Biochemist: Which surface of the target does this nanobody cover?

Structural biologist: The target is an acyl-CoA thioesterase from Verrucomicrobiales, and the binder covers both ends of its chain and a neighbouring helix. Every structure and binding verdict here is computed, not measured.

Biochemist: The target sequence is: MSTPAHQIKRRVEFYETDMAGIVHFTNFFRFMEACEHDFLRTLDHELHGVVEGLETGWPRVNATCDYRAPARFGDELTVSLFVEEVRNRSVRYRFDITKGDTLVAEGRLSVAHVAMTEDGIKAVPLPGELKEKLDDLK

The starting binder is: QVQLVESGGGLVRTGGSLRLSCAASGSTIKRNIVKWYRQAPGLQREWIATIGRRGVVVYASSVEGRFTGSRENEETVYLYLNNLEPEDTAVYYCEVVDRDKDETYWGQGTQVTVSS

A model of the two together, with the target as the first chain:
């Protein structure tokens, strides 16, 4: 069983809920992304940079979420990030979203490191320092 | 049975510094990620830092820039608390999840009190 590398807490806002009074399913992806971005900020703000004169980025290649229990306006959620898989050109993060001891949702984001070329997007290796940090936290 | 022991807490004035430690016998500290939490009276336990097996540290925003975690030997990790404020008053805990044994270990905690 892995240990979370990063956690954030956030309170559910009214605009994040649906007609049934629970968090709309799509907002869980935003919660996961917010946690990922805060994690990356604490590691290295320059992760999205330039390689050989080409701008780089981190497009999502897969996103999934399994919903276990509802969350409602005013609930405080803990979003826990796990570094699940680190590959040469991509990373997969796993997330647990909890309310107290209750698992509300479990999700995954798979992202690739790419360079923007005239002919389109090309996968490139992870920055070496980032890869070492992610491996250390896996 | 592995036992984690936190130490280094105490009373300090605002702006002061403390060094906390988390120790265990054997290879439990060496082989596993170590996390620091704190719990102020009446509040839920708050994650504050994660220390990777080779010493990479990730911090909660509430302590980033003021606290520094490190692995300085195989049986001990440290958390350096700088520029302390009254809001940092809490019991500080370390946690280890032993992946090989699928077990979680916590210490008893060490009290940090920051006076104005």
């Amino acid at each position: 069983m892995s240990t979370p590398a990063h956690q954030i807490k956030r309170r559910v806002e009214f605009y994040e809920t649906d007609m049934a009074g629970i968090v709309h399913f799509t907002n869980f992806f935003r919660f996961m992304e917010a946690c990922e971005h805060d994690f990356l900020r604490t590691l290295d703000h320059e992760l999205h940079g330039v390689v050989e004169g080409l701008e780089t980025g981190w497009p999502r290649v897969n996103a999934t979420c399994d919903y276990r229990a509802p969350a409602r306006f005013g609930d405080e959620l803990t979003v826990s990030l796990f570094v699940e898989e680190v590959r040469n050109r991509s990373v997969r993060y796993r997330f647990d979203i909890t309310k107290g001891d209750t698992l509300v949702a479990e999700g995954r984001l798979s992202v690739a490191h790419v360079a923007m070329t005239e002919d389109g997007i090309k996968a490139v290796p992870l920055p070496g320092e980032l890869k070492e940090k992610l491996d250390d936290l896996k | 049975q592995v036992q984690l022991v936190e130490s280094g807490g105490g009373l300090v004035r605002t702006g002061g510094s403390l060094r906390l430690s988390c120790a265990a016998s054997g290879s439990t500290i060496k082989r596993n990620i170590v996390k620091w939490y704190r719990q102020a009276p009446g509040l839920q336990r708050e994650w504050i830092a994660t220390i990777g097996r080779r010493g990479v540290v990730v911090y909660a925003s509430s302590v980033e820039g003021r606290f520094t975690g490190s692995r300085e030997n195989e049986e001990t990790v440290y958390l350096y608390l700088n520029n302390l404020e009254p809001e940092d008053t809490a019991v500080y805990y370390c946690e280890v999840v032993d992946r090989d044994k699928d077990e979680t270990y916590w210490g008893q905690g060490t009290q940090v009190t920051v006076s104005s």

Numbering runs sequentially along each chain, without an antibody scheme. How does p.Arg53Lys + p.Val56Pro in the binder alter recognition?

Structural biologist: Predicted recognition worsens greatly, and no reliable pose emerges. In CDR2, the backbones of Arg53 and Val56 originally hydrogen-bond to target Asp136. Proline lacks an amide hydrogen and may disrupt that grip, though the swaps are not separated.

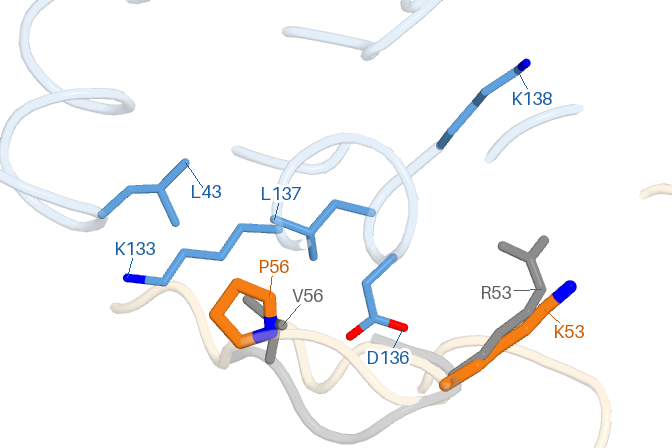
Swaps p.Arg53Lys + p.Val56Pro laid onto the earlier pose near target Asp136 and Leu137, with old side chains gray, new ones orange and target residues blue. These views use one predicted model apiece and draw its polar contacts as dashes; the text goes by what most predictions agree on, which may be fewer bonds.

Biochemist: Is p.Val56Thr + p.Arg99Gln better, worse or the same?

Structural biologist: Better, as predicted, and now the best design so far. Thr56 keeps valine's branched shape and its packing against target Lys133, Asp136 and Leu137, while adding a hydrogen bond to Asp136. That plausibly helps, but Gln99 in CDR3 changes too, brushing both target termini.

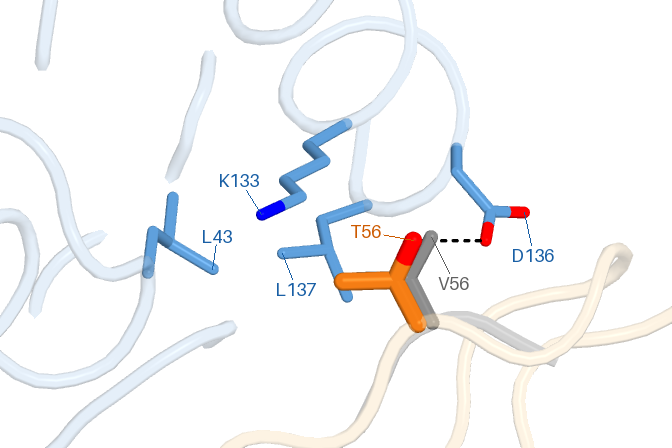
Swap p.Val56Thr beside target Lys133, Asp136 and Leu137.

Biochemist: Does p.Ile33Asn + p.Thr56Gln make a better or worse binder?

Structural biologist: A far worse one is predicted, with no dependable placement. Ile33 in CDR1 and Thr56 both rest against target Leu137, which polar amides probably cover poorly.

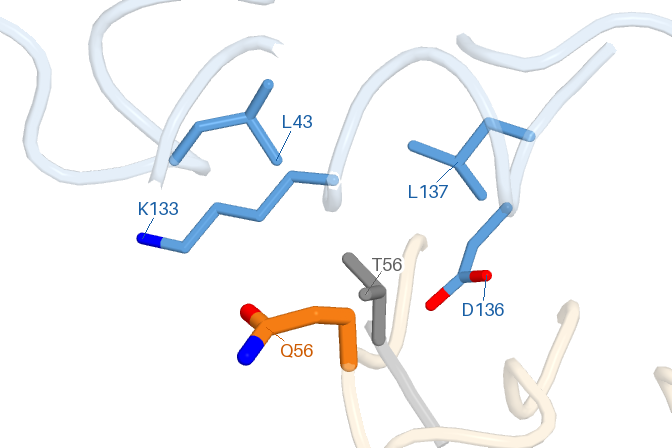
Swap p.Thr56Gln near target Asp136 and Leu137.

Biochemist: What should p.Gly55Glu + p.Val58Ala do to binding strength?

Structural biologist: Probably weaken it greatly; the modelled pose becomes uncertain. Gly55's backbone bonds to target Asp136, which glutamate might repel. Alanine may also underfill Val58's niche among target His6, Phe39 and Leu137.

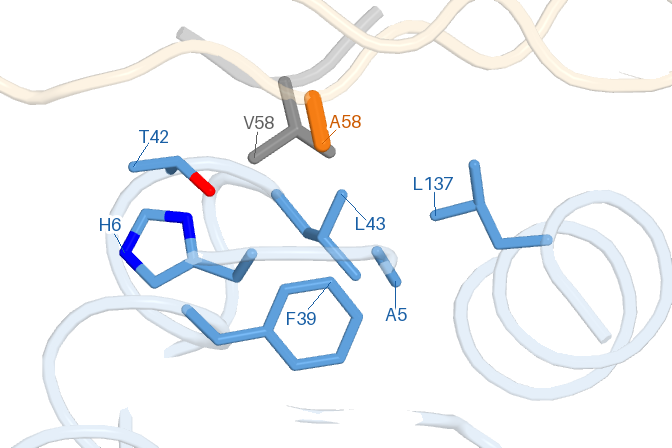
Swap p.Val58Ala near target His6, Phe39 and Leu137.

Biochemist: Would p.Thr56Asp + p.Val58Thr be a stronger or weaker candidate?

Structural biologist: Far weaker, the prediction suggests, without a trustworthy pose. Asp56 would put negative charge beside target Asp136, and Thr58 a hydroxyl into a largely nonpolar niche. Either could hurt.

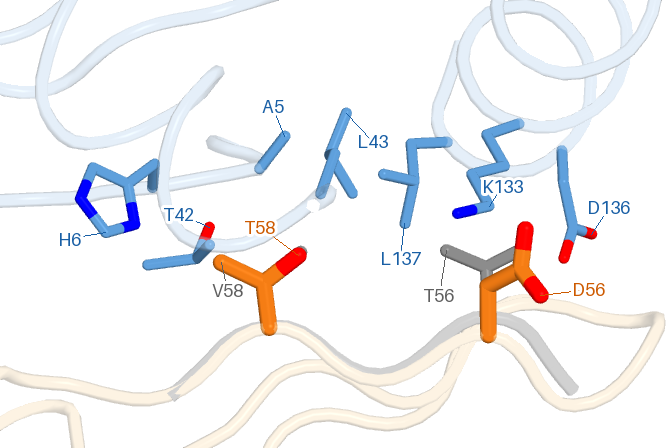
Swaps p.Thr56Asp + p.Val58Thr laid onto the earlier pose near target Leu43, Asp136 and Leu137.

Biochemist: How does p.Lys35Tyr + p.Gly52Arg change recognition?

Structural biologist: It worsens sharply in the prediction, leaving the placement unresolved. Lys35 lies against target Thr3 and Pro4, bonding to the latter's backbone, while Gly52 grazes Asp136 and Leu137. Bulky replacements may not fit.

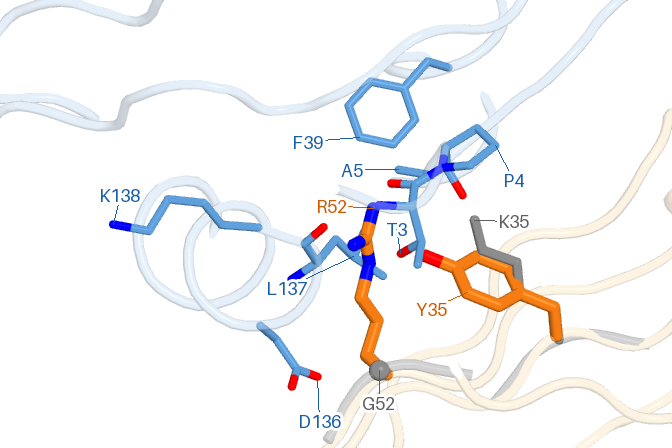
Swaps p.Lys35Tyr + p.Gly52Arg laid onto the earlier pose near target Thr3, Pro4 and Asp136.

Biochemist: How does p.Ile33Thr + p.Arg53Tyr compare with the best design so far?

Structural biologist: It is predicted to be worse. The smaller Thr33 loses touch with target Leu137. Tyr53 keeps the backbone bond to Asp136 but drops arginine's bond to the Lys138 backbone. Both losses could contribute.

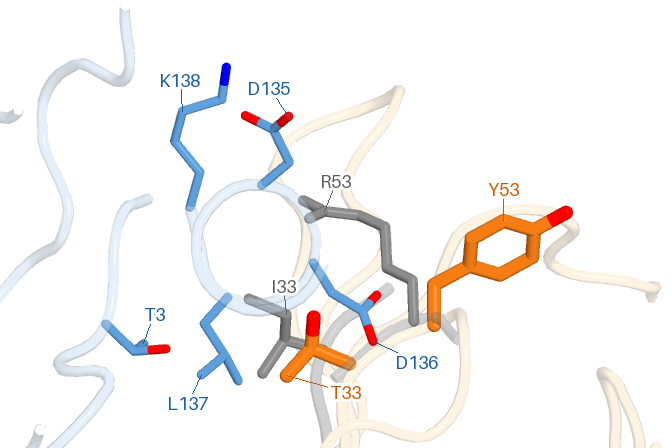
Swaps p.Ile33Thr + p.Arg53Tyr near target Asp136, Leu137 and Lys138.

Biochemist: Does p.Gly52Ile + p.Arg53Leu give a better or worse binder?

Structural biologist: A worse one, computationally, and in a different pose. Both positions leave target Asp136: Ile52 meets target Leu54 and Thr117, and Leu53 meets Asp119 and Lys122. The loop may no longer fit its original site.

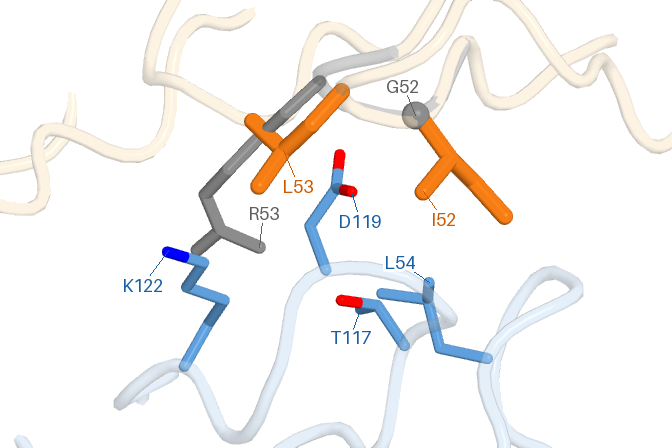
Swaps p.Gly52Ile + p.Arg53Leu with the old binder laid onto the new pose, near target Leu54, Thr117, Asp119 and Lys122.

Biochemist: What do you expect of p.Arg53Lys + p.Thr104Ser?

Structural biologist: Probably much stronger binding, so this becomes the best design so far. Lys53 keeps the backbone bond to target Asp136 but loses the one to Lys138, and Ser104 skims Met1 as threonine does. Binder Ile33 gains packing with target Thr3, and Val58 with Leu43, while Lys35 loses packing with Pro4. These shifts do not clearly explain so large a gain. Still, lysine is tolerated here, which points to proline as the earlier problem.

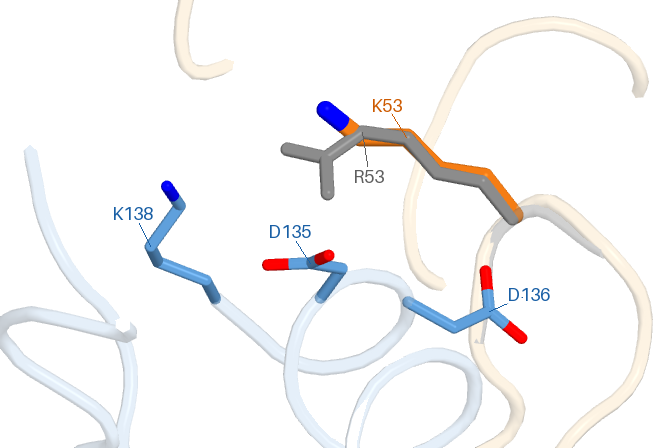
Swap p.Arg53Lys near target Asp135, Asp136 and Lys138.

Biochemist: Is p.Lys53Asn + p.Thr56Tyr a stronger or weaker candidate?

Structural biologist: Much weaker, it seems, with no credible modelled pose. Both positions bond to target Asp136. Asparagine removes a positive charge near it, and tyrosine may be too large for threonine's space.

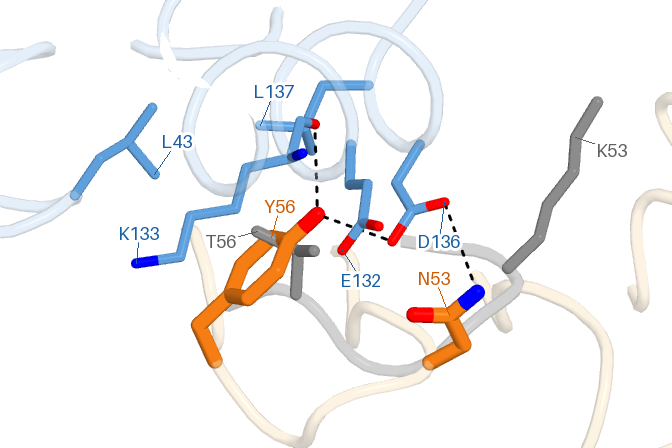
Swaps p.Lys53Asn + p.Thr56Tyr near target Lys133, Asp136 and Leu137.

Biochemist: How does p.Arg54Pro + p.Asp102Tyr affect recognition?

Structural biologist: Predicted recognition worsens greatly, and the docking is unreliable. Binder Arg54 bonds to target Glu132's backbone and, through its own backbone, to Asp136; proline could donate neither bond. Tyrosine may also disturb Asp102's hold on target Met1.

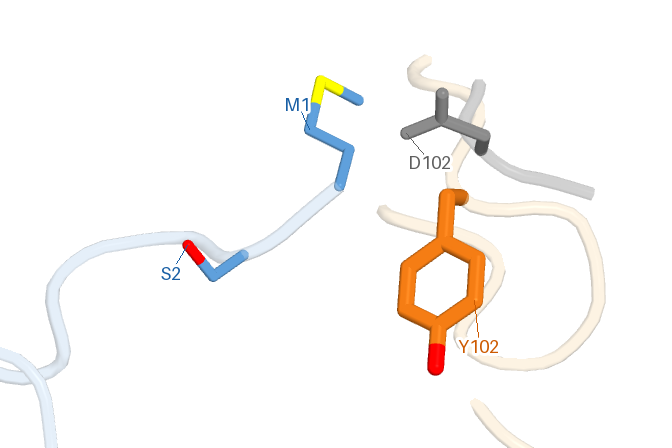
Swap p.Asp102Tyr laid onto the earlier pose near target Met1 and Ser2.

Biochemist: Is p.Gly55Ser + p.Val58Ala better, worse or the same?

Structural biologist: Far worse in the prediction, without a settled pose. Val58 now sits against target Phe39, Thr42, Leu43 and Leu137, and alanine would cover less. Yet both Ala58 variants also replace Gly55, whose flexibility the loop may need.

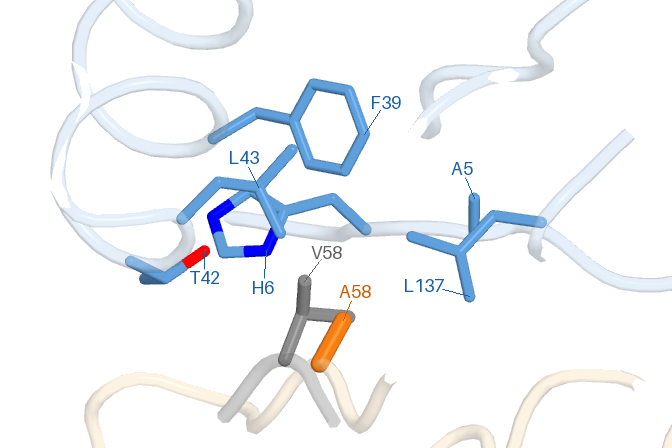
Swap p.Val58Ala near target Phe39, Thr42, Leu43 and Leu137.

Biochemist: Does p.Thr50Ile + p.Gly52Ala make a better or worse binder?

Structural biologist: Neither; predicted binding stays comparable, and the swaps are not kept. Ile50 loses threonine's bond to the target Ala5 backbone, and binder Ile33, Lys35 and Val58 each lose a contact. Ala52 gains packing against target Asp136, perhaps compensating.

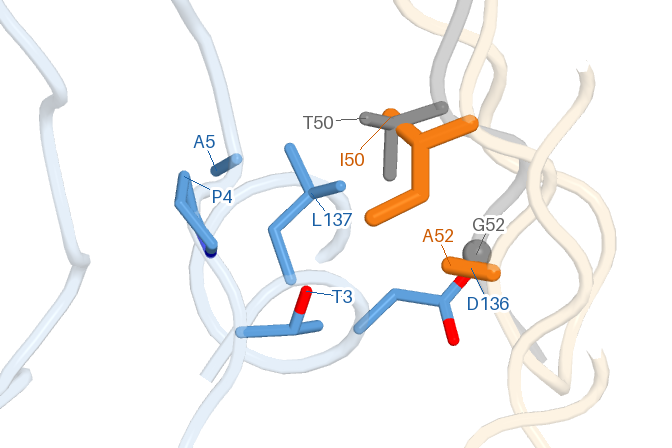
Swaps p.Thr50Ile + p.Gly52Ala near target Ala5, Asp136 and Leu137.

Biochemist: What would p.Lys30Asp + p.Gln99Lys do to binding strength?

Structural biologist: Probably weaken it greatly. Binder position 30 makes no lasting contact either way, while Lys99 trades light touches for a bond to target Lys138's backbone, and Lys53 adds a backbone bond with Asp136. The contacts do not explain the drop.

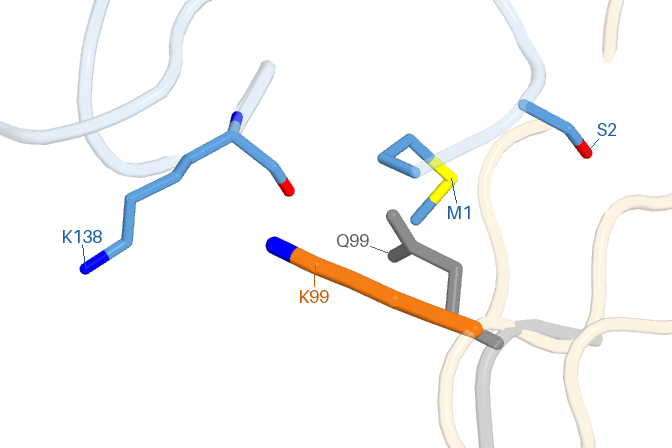
Swap p.Gln99Lys near target Met1, Ser2 and Lys138.

Biochemist: Would p.Asp100Gly + p.Asp102Glu be stronger or weaker?

Structural biologist: Stronger, the prediction indicates, and both swaps are kept. Binder position 100 makes no stable contact before or after. Glu102 still lies against target Met1 but loses aspartate's hydrogen bond. Lys53 gains bonds to the backbones of target Asp136 and Lys138, while Arg54 loses its bond to Glu132. The benefit may be indirect.

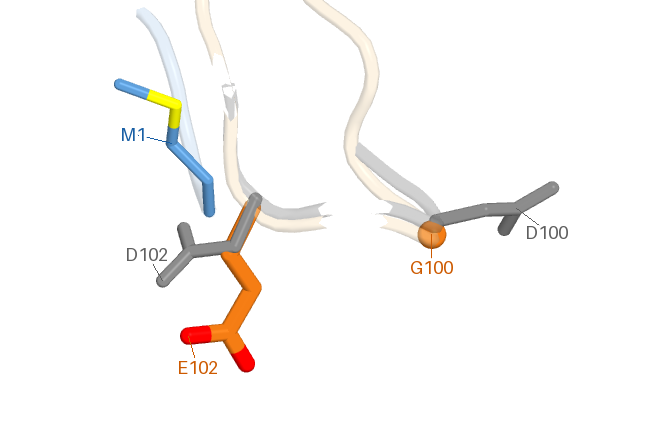
Swaps p.Asp100Gly + p.Asp102Glu near target Met1.

Biochemist: Which design is best overall?

Structural biologist: That one, carrying p.Arg53Lys + p.Val56Thr + p.Arg99Gln + p.Asp100Gly + p.Asp102Glu + p.Thr104Ser. It has a confidently modelled interface and is predicted to bind far better than the start.

Its sequence is: QVQLVESGGGLVRTGGSLRLSCAASGSTIKRNIVKWYRQAPGLQREWIATIGKRGTVVYASSVEGRFTGSRENEETVYLYLNNLEPEDTAVYYCEVVDQGKEESYWGQGTQVTVSS

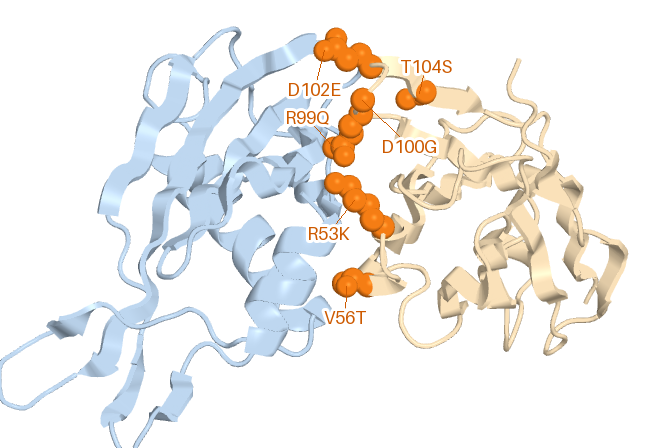
The final complex, with the target pale blue, the binder pale orange and side chains differing from the start as orange spheres.

Biochemist: What does this target want from a binder?

Structural biologist: The predictions favor a CDR2 backbone, from positions 53 to 56, that hydrogen-bonds to target Asp136, with Lys53, Arg54, Gly55 and a compact, hydroxyl-bearing Thr56. They favor branched nonpolar side chains at binder Ile33 and Val58, around target Leu137. Binder Lys35 and Thr50 bond to the target's N-terminal stretch, with Trp47 and CDR3 packing along it, and binder Glu64 forms a salt bridge with target Arg41.

They disfavor proline in that CDR2 loop, bulk at 52, large or acidic side chains at 56, and smaller or more polar ones at 33 and 58. Since the swaps all come in pairs, each single-position preference remains an inference.